# A minibinder against an HPt domain-containing protein

How can a small protein cover a nonpolar surface while accommodating the charged side chains around it? This site on an HPt domain-containing protein from Nitrososphaeria poses that problem, setting methionine, phenylalanine and valine among acidic residues and lysines. A 67-residue minibinder meets it mainly with two helices. All structures and binding changes described here are computed rather than measured.

Target sequence: MSDEFLKVATQEINDELSSITKILDSCKNDIDVSKNSDKIEQHMHKIKGLAPMMGKENVGNLAKTLDSVLKKIVSGYRVDGFYEPLSISIKQMTIAMEKTHDLGEVQVQISDIASKITD

Starting binder sequence: SPAEREARHRRFLRRVVFERLAASIRRRSGGRLTTAEIEAEAQRLVDENEEPMLALRMKWAAENGED

In silico complex, binder last:
């Protein structure tokens, strides 16, 4: 992968993460997340699609799981306790885009949330 | 088939990566580039990086059930 491609692709993912951060800055709880879920999901979906193709597999994996939860919220499911783990996830993904950073703990947390709404 | 799967992933990465890179270049250019110039740069980056992107995409897709 060329350095030029990695720079442009990283900038795109960081822009998507920044957009979600700005939305979350206006949120205080799960109700606010639900009201903004369509916009948050659209940004998350883009991160899911791009991160794996530039070698950020752990970011892609977390984005996939977050996107699955967000899609449920967009469709009308209530997911309690999602706001704080989502906020932490965005911060952790932002760090992982800059340097080697383990997402395992937050990945497990989000996966657990996702598993509780699939029935 | 394996060949059909590879072709599908190649089409996906070319379309998605082109669209995302073009959007990023447009935002960063601040109006300095025409649409044709933006698309040419995005296309060049896709063409130059297609094979390593494909390899990573196919590996990730197999691991995540996105085949």
């Amino acid at each position: 992968m060329s350095d030029e491609f990695l720079k442009v692709a990283t900038q795109e993912i960081n822009d998507e993460l920044s957009s979600i951060t700005k939305i979350l800055d206006s949120c205080k709880n799960d109700i606010d997340v639900s009201k903004n879920s369509d916009k948050i999901e659209q940004h998350m979906h883009k991160i899911k699609g791009l991160a794996p193709m530039m070698g950020k597999e752990n970011v892609g994996n977390l984005a996939k799981t977050l996107d699955s939860v967000l899609k449920k919220i967009v469709s009308g499911y209530r997911v309690d306790g999602f706001y704080e783990p989502l906020s932490i996830s965005i911060k952790q993904m932002t760090i992982a885009m800059e340097k080697t950073h383990d997402l395992g703990e937050v990945q497990v947390q989000i996966s657990d949330i996702a598993s509780k709404i699939t029935d | 088939s394996p060949a059909e799967r590879e072709a599908r992933h190649r089409r996906f990465l070319r379309r998605v990566v082109f669209e995302r890179l073009a959007a990023s270049i447009r935002r960063r250019s601040g109006g300095r580039l025409t649409t044709a110039e933006i698309e040419a740069e995005a296309q060049r980056l896709v063409d130059e990086n297609e094979e390593p992107m494909l390899a990573l995409r196919m590996k990730w897709a197999a691991e995540n059930g996105e085949d």

Each round compares a variant with the baseline, the best design so far, and its mutations carry forward only if it becomes the new baseline.

## Target Met53 and the charged margins

Round 1 makes R57V in helix 2, a variant predicted to be strongly affinity-lowering. Binder Arg57 lies against target Met53, whereas the valine variant cannot be placed reliably on the target. Arginine has a long hydrocarbon stem beneath its charge, and a short, branched valine may lack the reach to replace it.

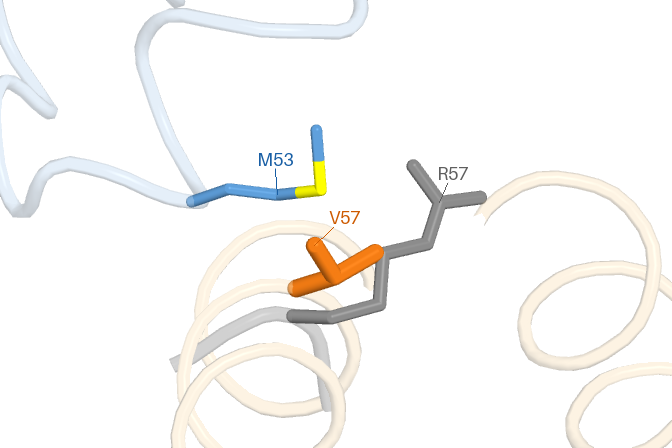
R57V beside target Met53, with the old side chain gray, the new one orange and target residues blue. Here and below, any dashes link polar atoms that lie close in one sampled model; the discussion ignores those that don't recur across predictions.

With L13V/E66A in round 2, the binder is predicted to grip the target far better, and this becomes the baseline. In helix 1, Val13 keeps leucine's contact with target Met53. In the loop, Ala66 gives up salt bridges to target Lys48 and Lys64, while binder Arg20 gains one to target Glu16. These contacts do not readily explain so large a gain, and neither mutation can be credited alone.

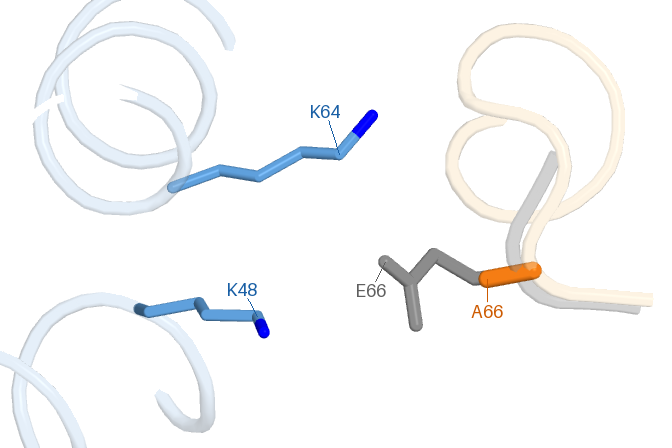
E66A with target Lys48 and Lys64.

The modelled outcome of R28H in round 3 is a gain in binding, and the mutation is kept. Arg28 in helix 1 forms a salt bridge with target Asp15; histidine hydrogen-bonds to that residue and rests against target Gln11. Binder Ser24 also gains a hydrogen bond to the backbone of target Val8. A compact polar ring may fit this margin better than a long, flexible cation.

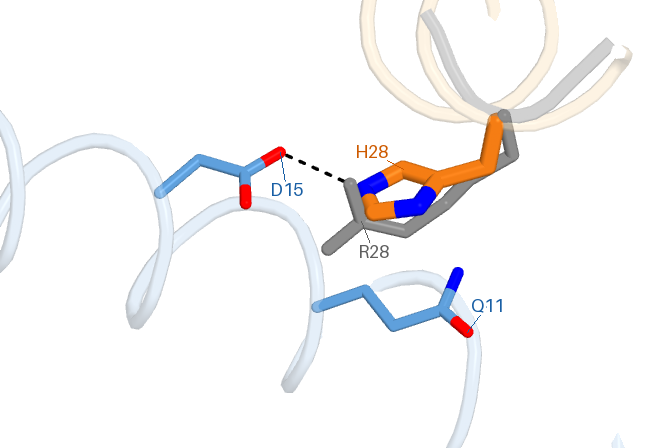
R28H with target Gln11 and Asp15.

In round 4, F12N renders the binder less sticky in the prediction. Phe12 in helix 1 covers target Met53, but asparagine finds no lasting partner. Aromatic rings pair well with methionine's polarizable sulfur, so losing that cover plausibly outweighs the contacts gained elsewhere with target Met1 and Phe5.

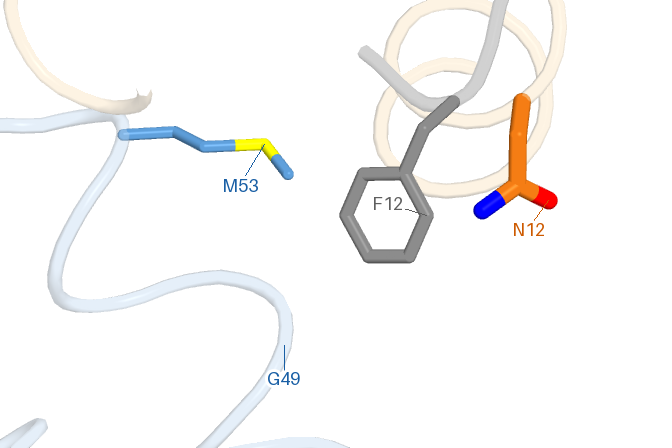
F12N with target Gly49 and Met53.

## The target's amino terminus and first helix

The binder bearing N49S in round 5 is expected to stick far worse than the baseline. Asn49 in helix 2 hydrogen-bonds to the backbone and side chain of target Ser2 and leans on target Phe5. With serine, no dependable bound arrangement emerges. Serine is also polar, but is probably too short to span the same partners.

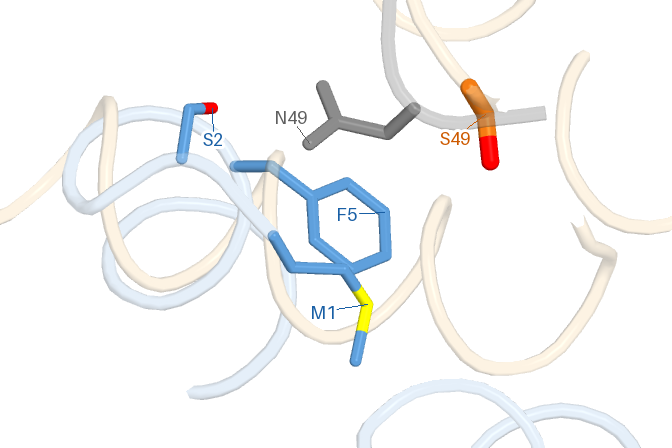
N49S, laid onto the earlier design's pose, with target Met1, Ser2 and Phe5.

Round 6's variant, L21I/H28Y/L56M, is computed to be strongly affinity-lowering. In helix 1, Ile21 retains contact with target Phe5, Val8 and Ala9, and Tyr28 retains the hydrogen bond to target Asp15. In helix 2, Met56 spreads over target Met1, Met53, Met54 and Gly55. Binder Ser24 and Leu45, however, lose their hold on target Val8. The new shapes may shift how the helices sit, though no single cause is isolated.

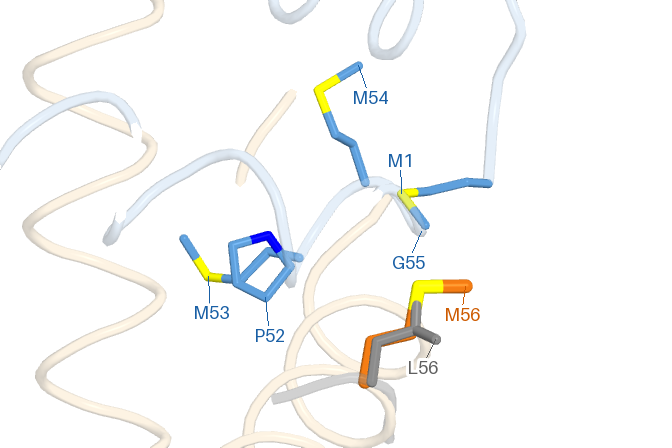
L56M with target Met1, Pro52, Met53, Met54 and Gly55.

With R27N in round 7, the predicted grip is about the same, so the baseline stands. Arg27 in helix 1 forms salt bridges with target Glu12 and Asp15, while asparagine only grazes Asp15. Such ion pairs may yield little net benefit because water solvates the separated charges well.

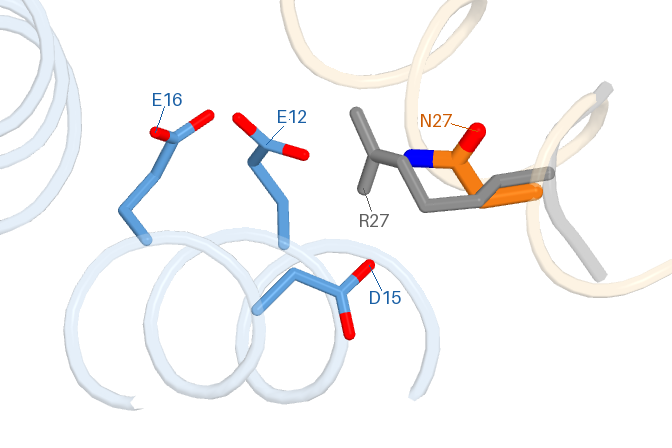
R27N with target Glu12, Asp15 and Glu16.

The computed outcome of V17G/S24A/A66E in round 8 is a gain in binding, making this the new baseline. In helix 1, Gly17 nearly gives up valine's contact with target Met53, and Ala24 loses the hydrogen bond to target Val8 while staying against Glu12. The restored Glu66 again pairs with target Lys48 and Lys64. Binder Val16, Met53 and Trp60 gain contacts with target Gly49, Met53 and Gly60, respectively. Closer seating or the restored charge could account for the gain.

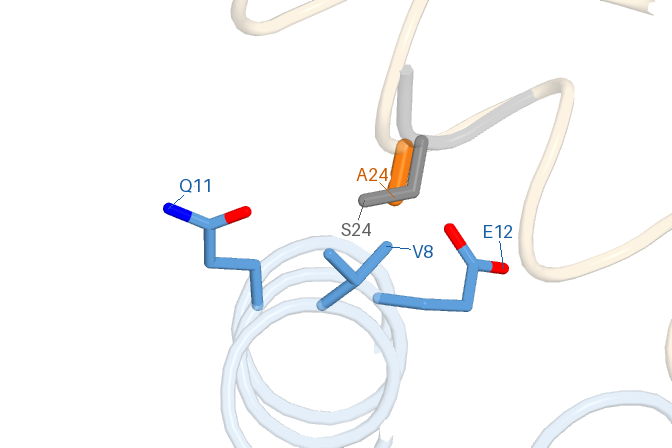
S24A with target Val8, Gln11 and Glu12.

## The surface beneath binder helix 2

In round 9, V13I/L56N leaves the modelled binder no more or less sticky and is not kept. Binder Ile13 meets target Met53 as valine does. Leu56 lies against target Met53 and Gly55; asparagine loses the Gly55 contact but adds a hydrogen bond to the Met53 backbone, which may be an even exchange.

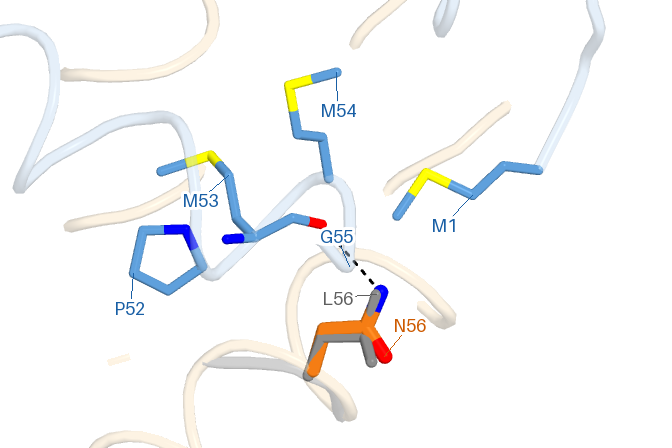
L56N with target Met1, Pro52, Met53, Met54 and Gly55.

The binder bearing L45K/N64D in round 10 is predicted to stick far worse than the baseline. In helix 2, Leu45 touches target Glu4 and Val8, and Asn64 hydrogen-bonds to target Asn61 and, through its own backbone, Lys64. The variant has no trustworthy placement. Burying a lysine beside valine could be costly, as could replacing an amide donor with a carboxylate, but the effects cannot be separated.

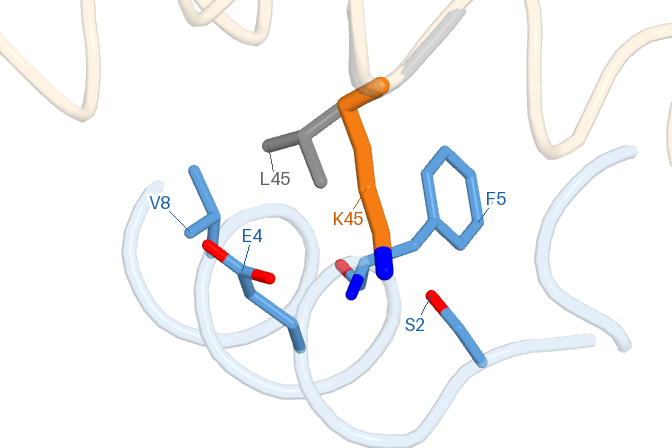
L45K, laid onto the earlier design's pose, with target Ser2, Glu4, Phe5 and Val8.

Round 11's variant, L21F/L56I/W60H, is modelled as sharply affinity-lowering. In the baseline, Trp60 of helix 2 spans target Lys48, Pro52, Glu57, Gly60 and Lys64 and hydrogen-bonds to Asn61. Histidine offers much less surface, phenylalanine at binder position 21 may crowd target Phe5, Val8 and Ala9, and Ile56 adds branching near the backbone. Any of these could contribute, and the variant's bound geometry is too uncertain to choose among them.

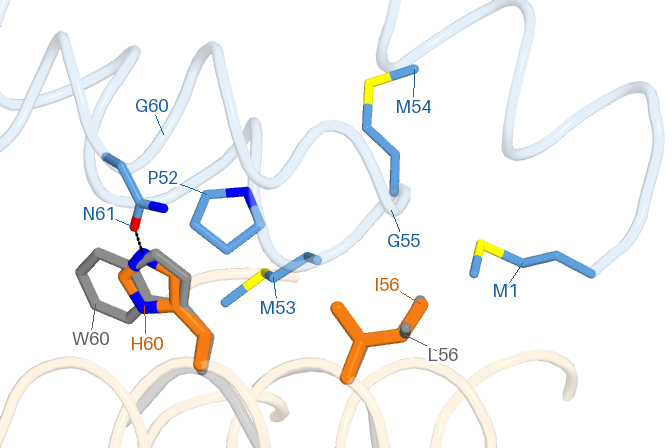
W60H and L56I with target Met1, Pro52, Met53, Met54, Gly55, Gly60 and Asn61.

## The acidic flank and the methionine patch

With R20D/R27K in round 12, the binder is expected to grip about the same, and the baseline stays. Arg20 in helix 1 pairs with target Glu12 and Glu16 but lies near the positive Lys46. Aspartate forfeits those bridges and approaches the negative Glu12, while still touching target Leu50. Binder Lys27 rests on target Asp15 without arginine's salt bridges. Charge pairing on this flank appears to contribute little overall.

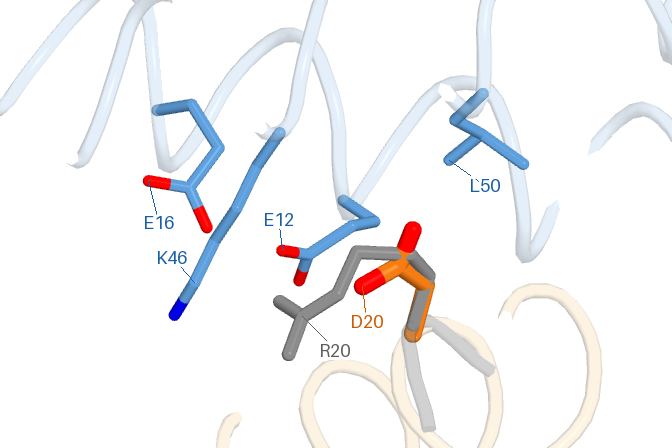
R20D with target Glu12, Glu16, Lys46 and Leu50.

The predicted outcome of A24S/E41R/L56N in round 13 is no real change in binding, so none is carried forward. Binder Ser24 recovers its hydrogen bond to the target Val8 backbone, and Asn56 bonds to that of target Met53. In helix 2, Arg41 removes a like-charge encounter with target Glu4 but scarcely reaches it. These polar adjustments may merely repay the cost of displacing water.

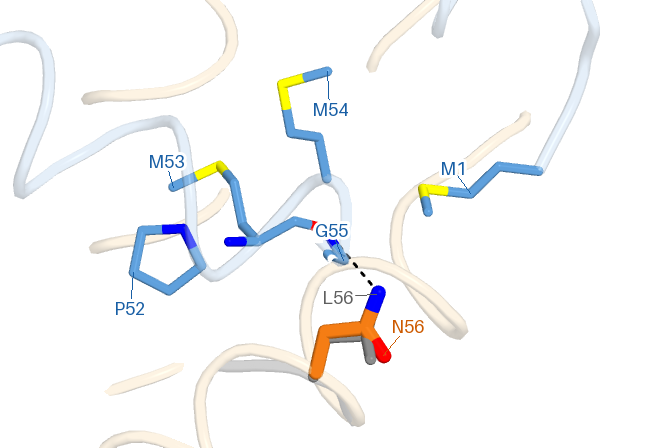
L56N beside target Met1 and the stretch from Pro52 to Gly55.

In round 14, L56F renders the binder neither more nor less sticky by computation, and leucine stays. Phenylalanine keeps the contacts with target Met53 and Gly55 and extends to Met1 and Met54. Covering more of this patch apparently brings no advantage by itself.

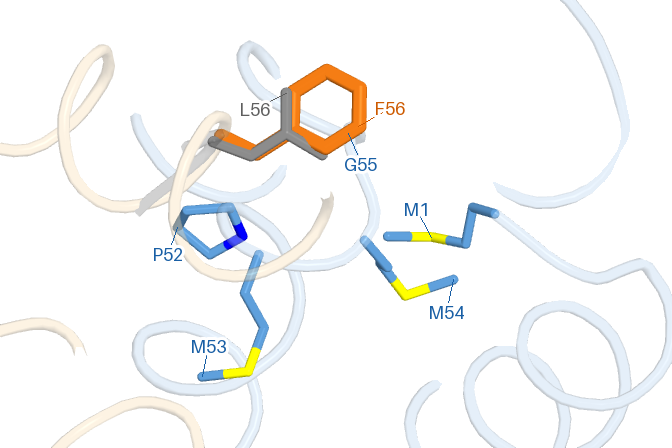
L56F with target Met1, Pro52, Met53, Met54 and Gly55.

## Across both binder helices

The binder bearing R27Y/N49L/W60Y in round 15 is predicted to stick far worse than the baseline, with no convincing bound structure. Leucine cannot make binder Asn49's hydrogen bonds to target Ser2, and tyrosine is smaller than the Trp60 indole that covers target Pro52 and its neighbours. Since binder Arg27 tolerates other replacements, suspicion falls on positions 49 and 60, though Tyr27 is not cleared.

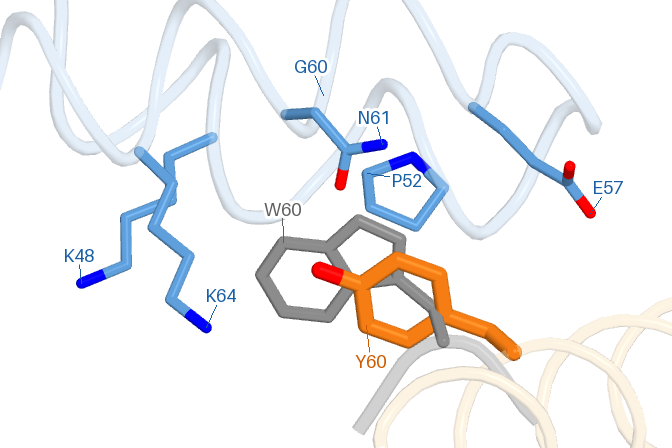
W60Y with target Lys48, Pro52, Glu57, Gly60, Asn61 and Lys64.

Round 16's variant, E41R/L56N, is predicted to be affinity-preserving and is not adopted. Again, Arg41 relieves the like-charge contact with target Glu4, and Asn56 hydrogen-bonds to the target Met53 backbone. Round 13 differs only by A24S and fares similarly, suggesting that serine and alanine serve about equally at binder position 24.

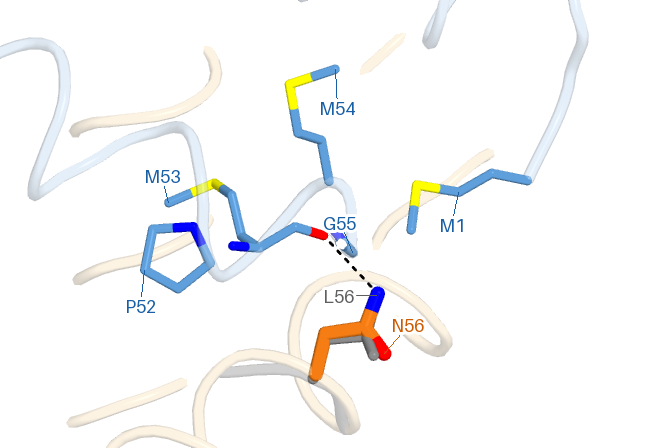
L56N near target Met1 and residues Pro52 through Gly55.

With I25V/M53L in round 17, the modelled grip is far worse. Shortening Ile25 in helix 1 almost removes its contact with target Val8, and binder Leu21 loses target Ala9. In helix 2, Leu53 keeps methionine's contacts with target Phe5 and Met53 and adds Met1. These conservative mutations may together disturb a close nonpolar fit, but their shares are unknown.

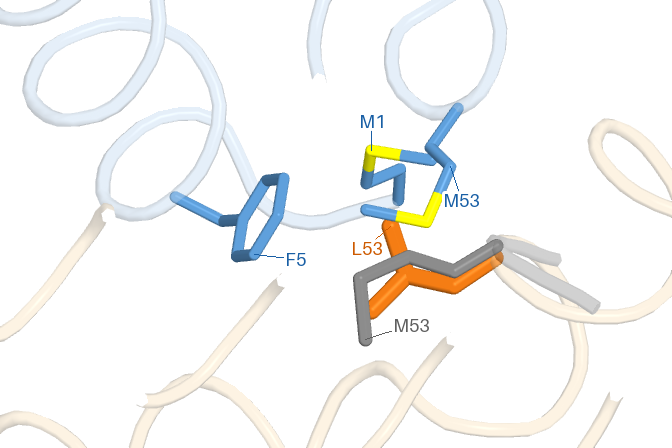
Binder mutation M53L with target Met1, Phe5 and Met53.

The computed outcome of R20K/N64Y in round 18 is a loss of binding. Binder Lys20 stays against target Glu12, Lys46 and Leu50 without arginine's salt bridges. Tyr64 hydrogen-bonds to target Glu57 and Asn61 but loses asparagine's packing and backbone hydrogen bond with target Lys64. Because round 12 sheds the Arg20 bridges without evident cost, N64Y is the likelier cause, though it is not tested alone.

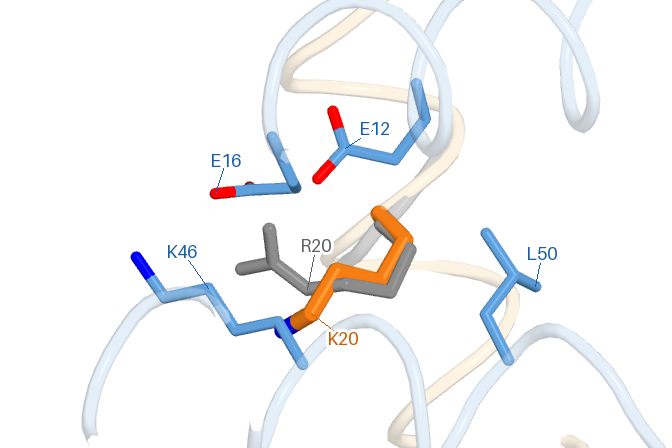
R20K with target Glu12, Glu16, Lys46 and Leu50.

## The whole interface

The best design is the round 8 variant, which differs from the start by L13V/V17G/S24A/R28H, with Glu66 back in place. It is predicted to bind far better than the start, and its interface is modelled with confidence.

Final binder sequence: SPAEREARHRRFVRRVGFERLAAAIRRHSGGRLTTAEIEAEAQRLVDENEEPMLALRMKWAAENGED

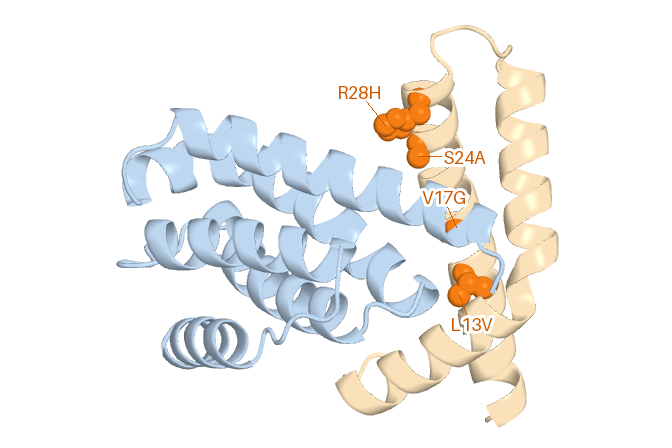
The final complex, with the target pale blue, the binder pale orange and side chains that differ from the start as orange spheres.

The predictions favor an aromatic Phe12 against target Met53, a compact polar His28 beside target Gln11 and Asp15, and an Asn49 amide that reaches target Ser2. They also favor the long Arg57 over valine, although its contact with target Met53 is absent from the final model. Single mutations support these preferences. Combined mutations suggest, less directly, keeping the nonpolar shapes of binder Leu21, Ile25, Leu45 and Met53 around target Phe5 and Val8, the broad Trp60 ring over target Pro52, and the Asn64 amide beside target Asn61.

Binder positions 20, 24, 27, 41 and 56 accept some variety, and extra contacts there need not improve predicted affinity. The changes to avoid are those that shorten the side chains at 12, 49 or 57, shrink the ring at 60, or bring charge or altered shapes into the nonpolar cluster.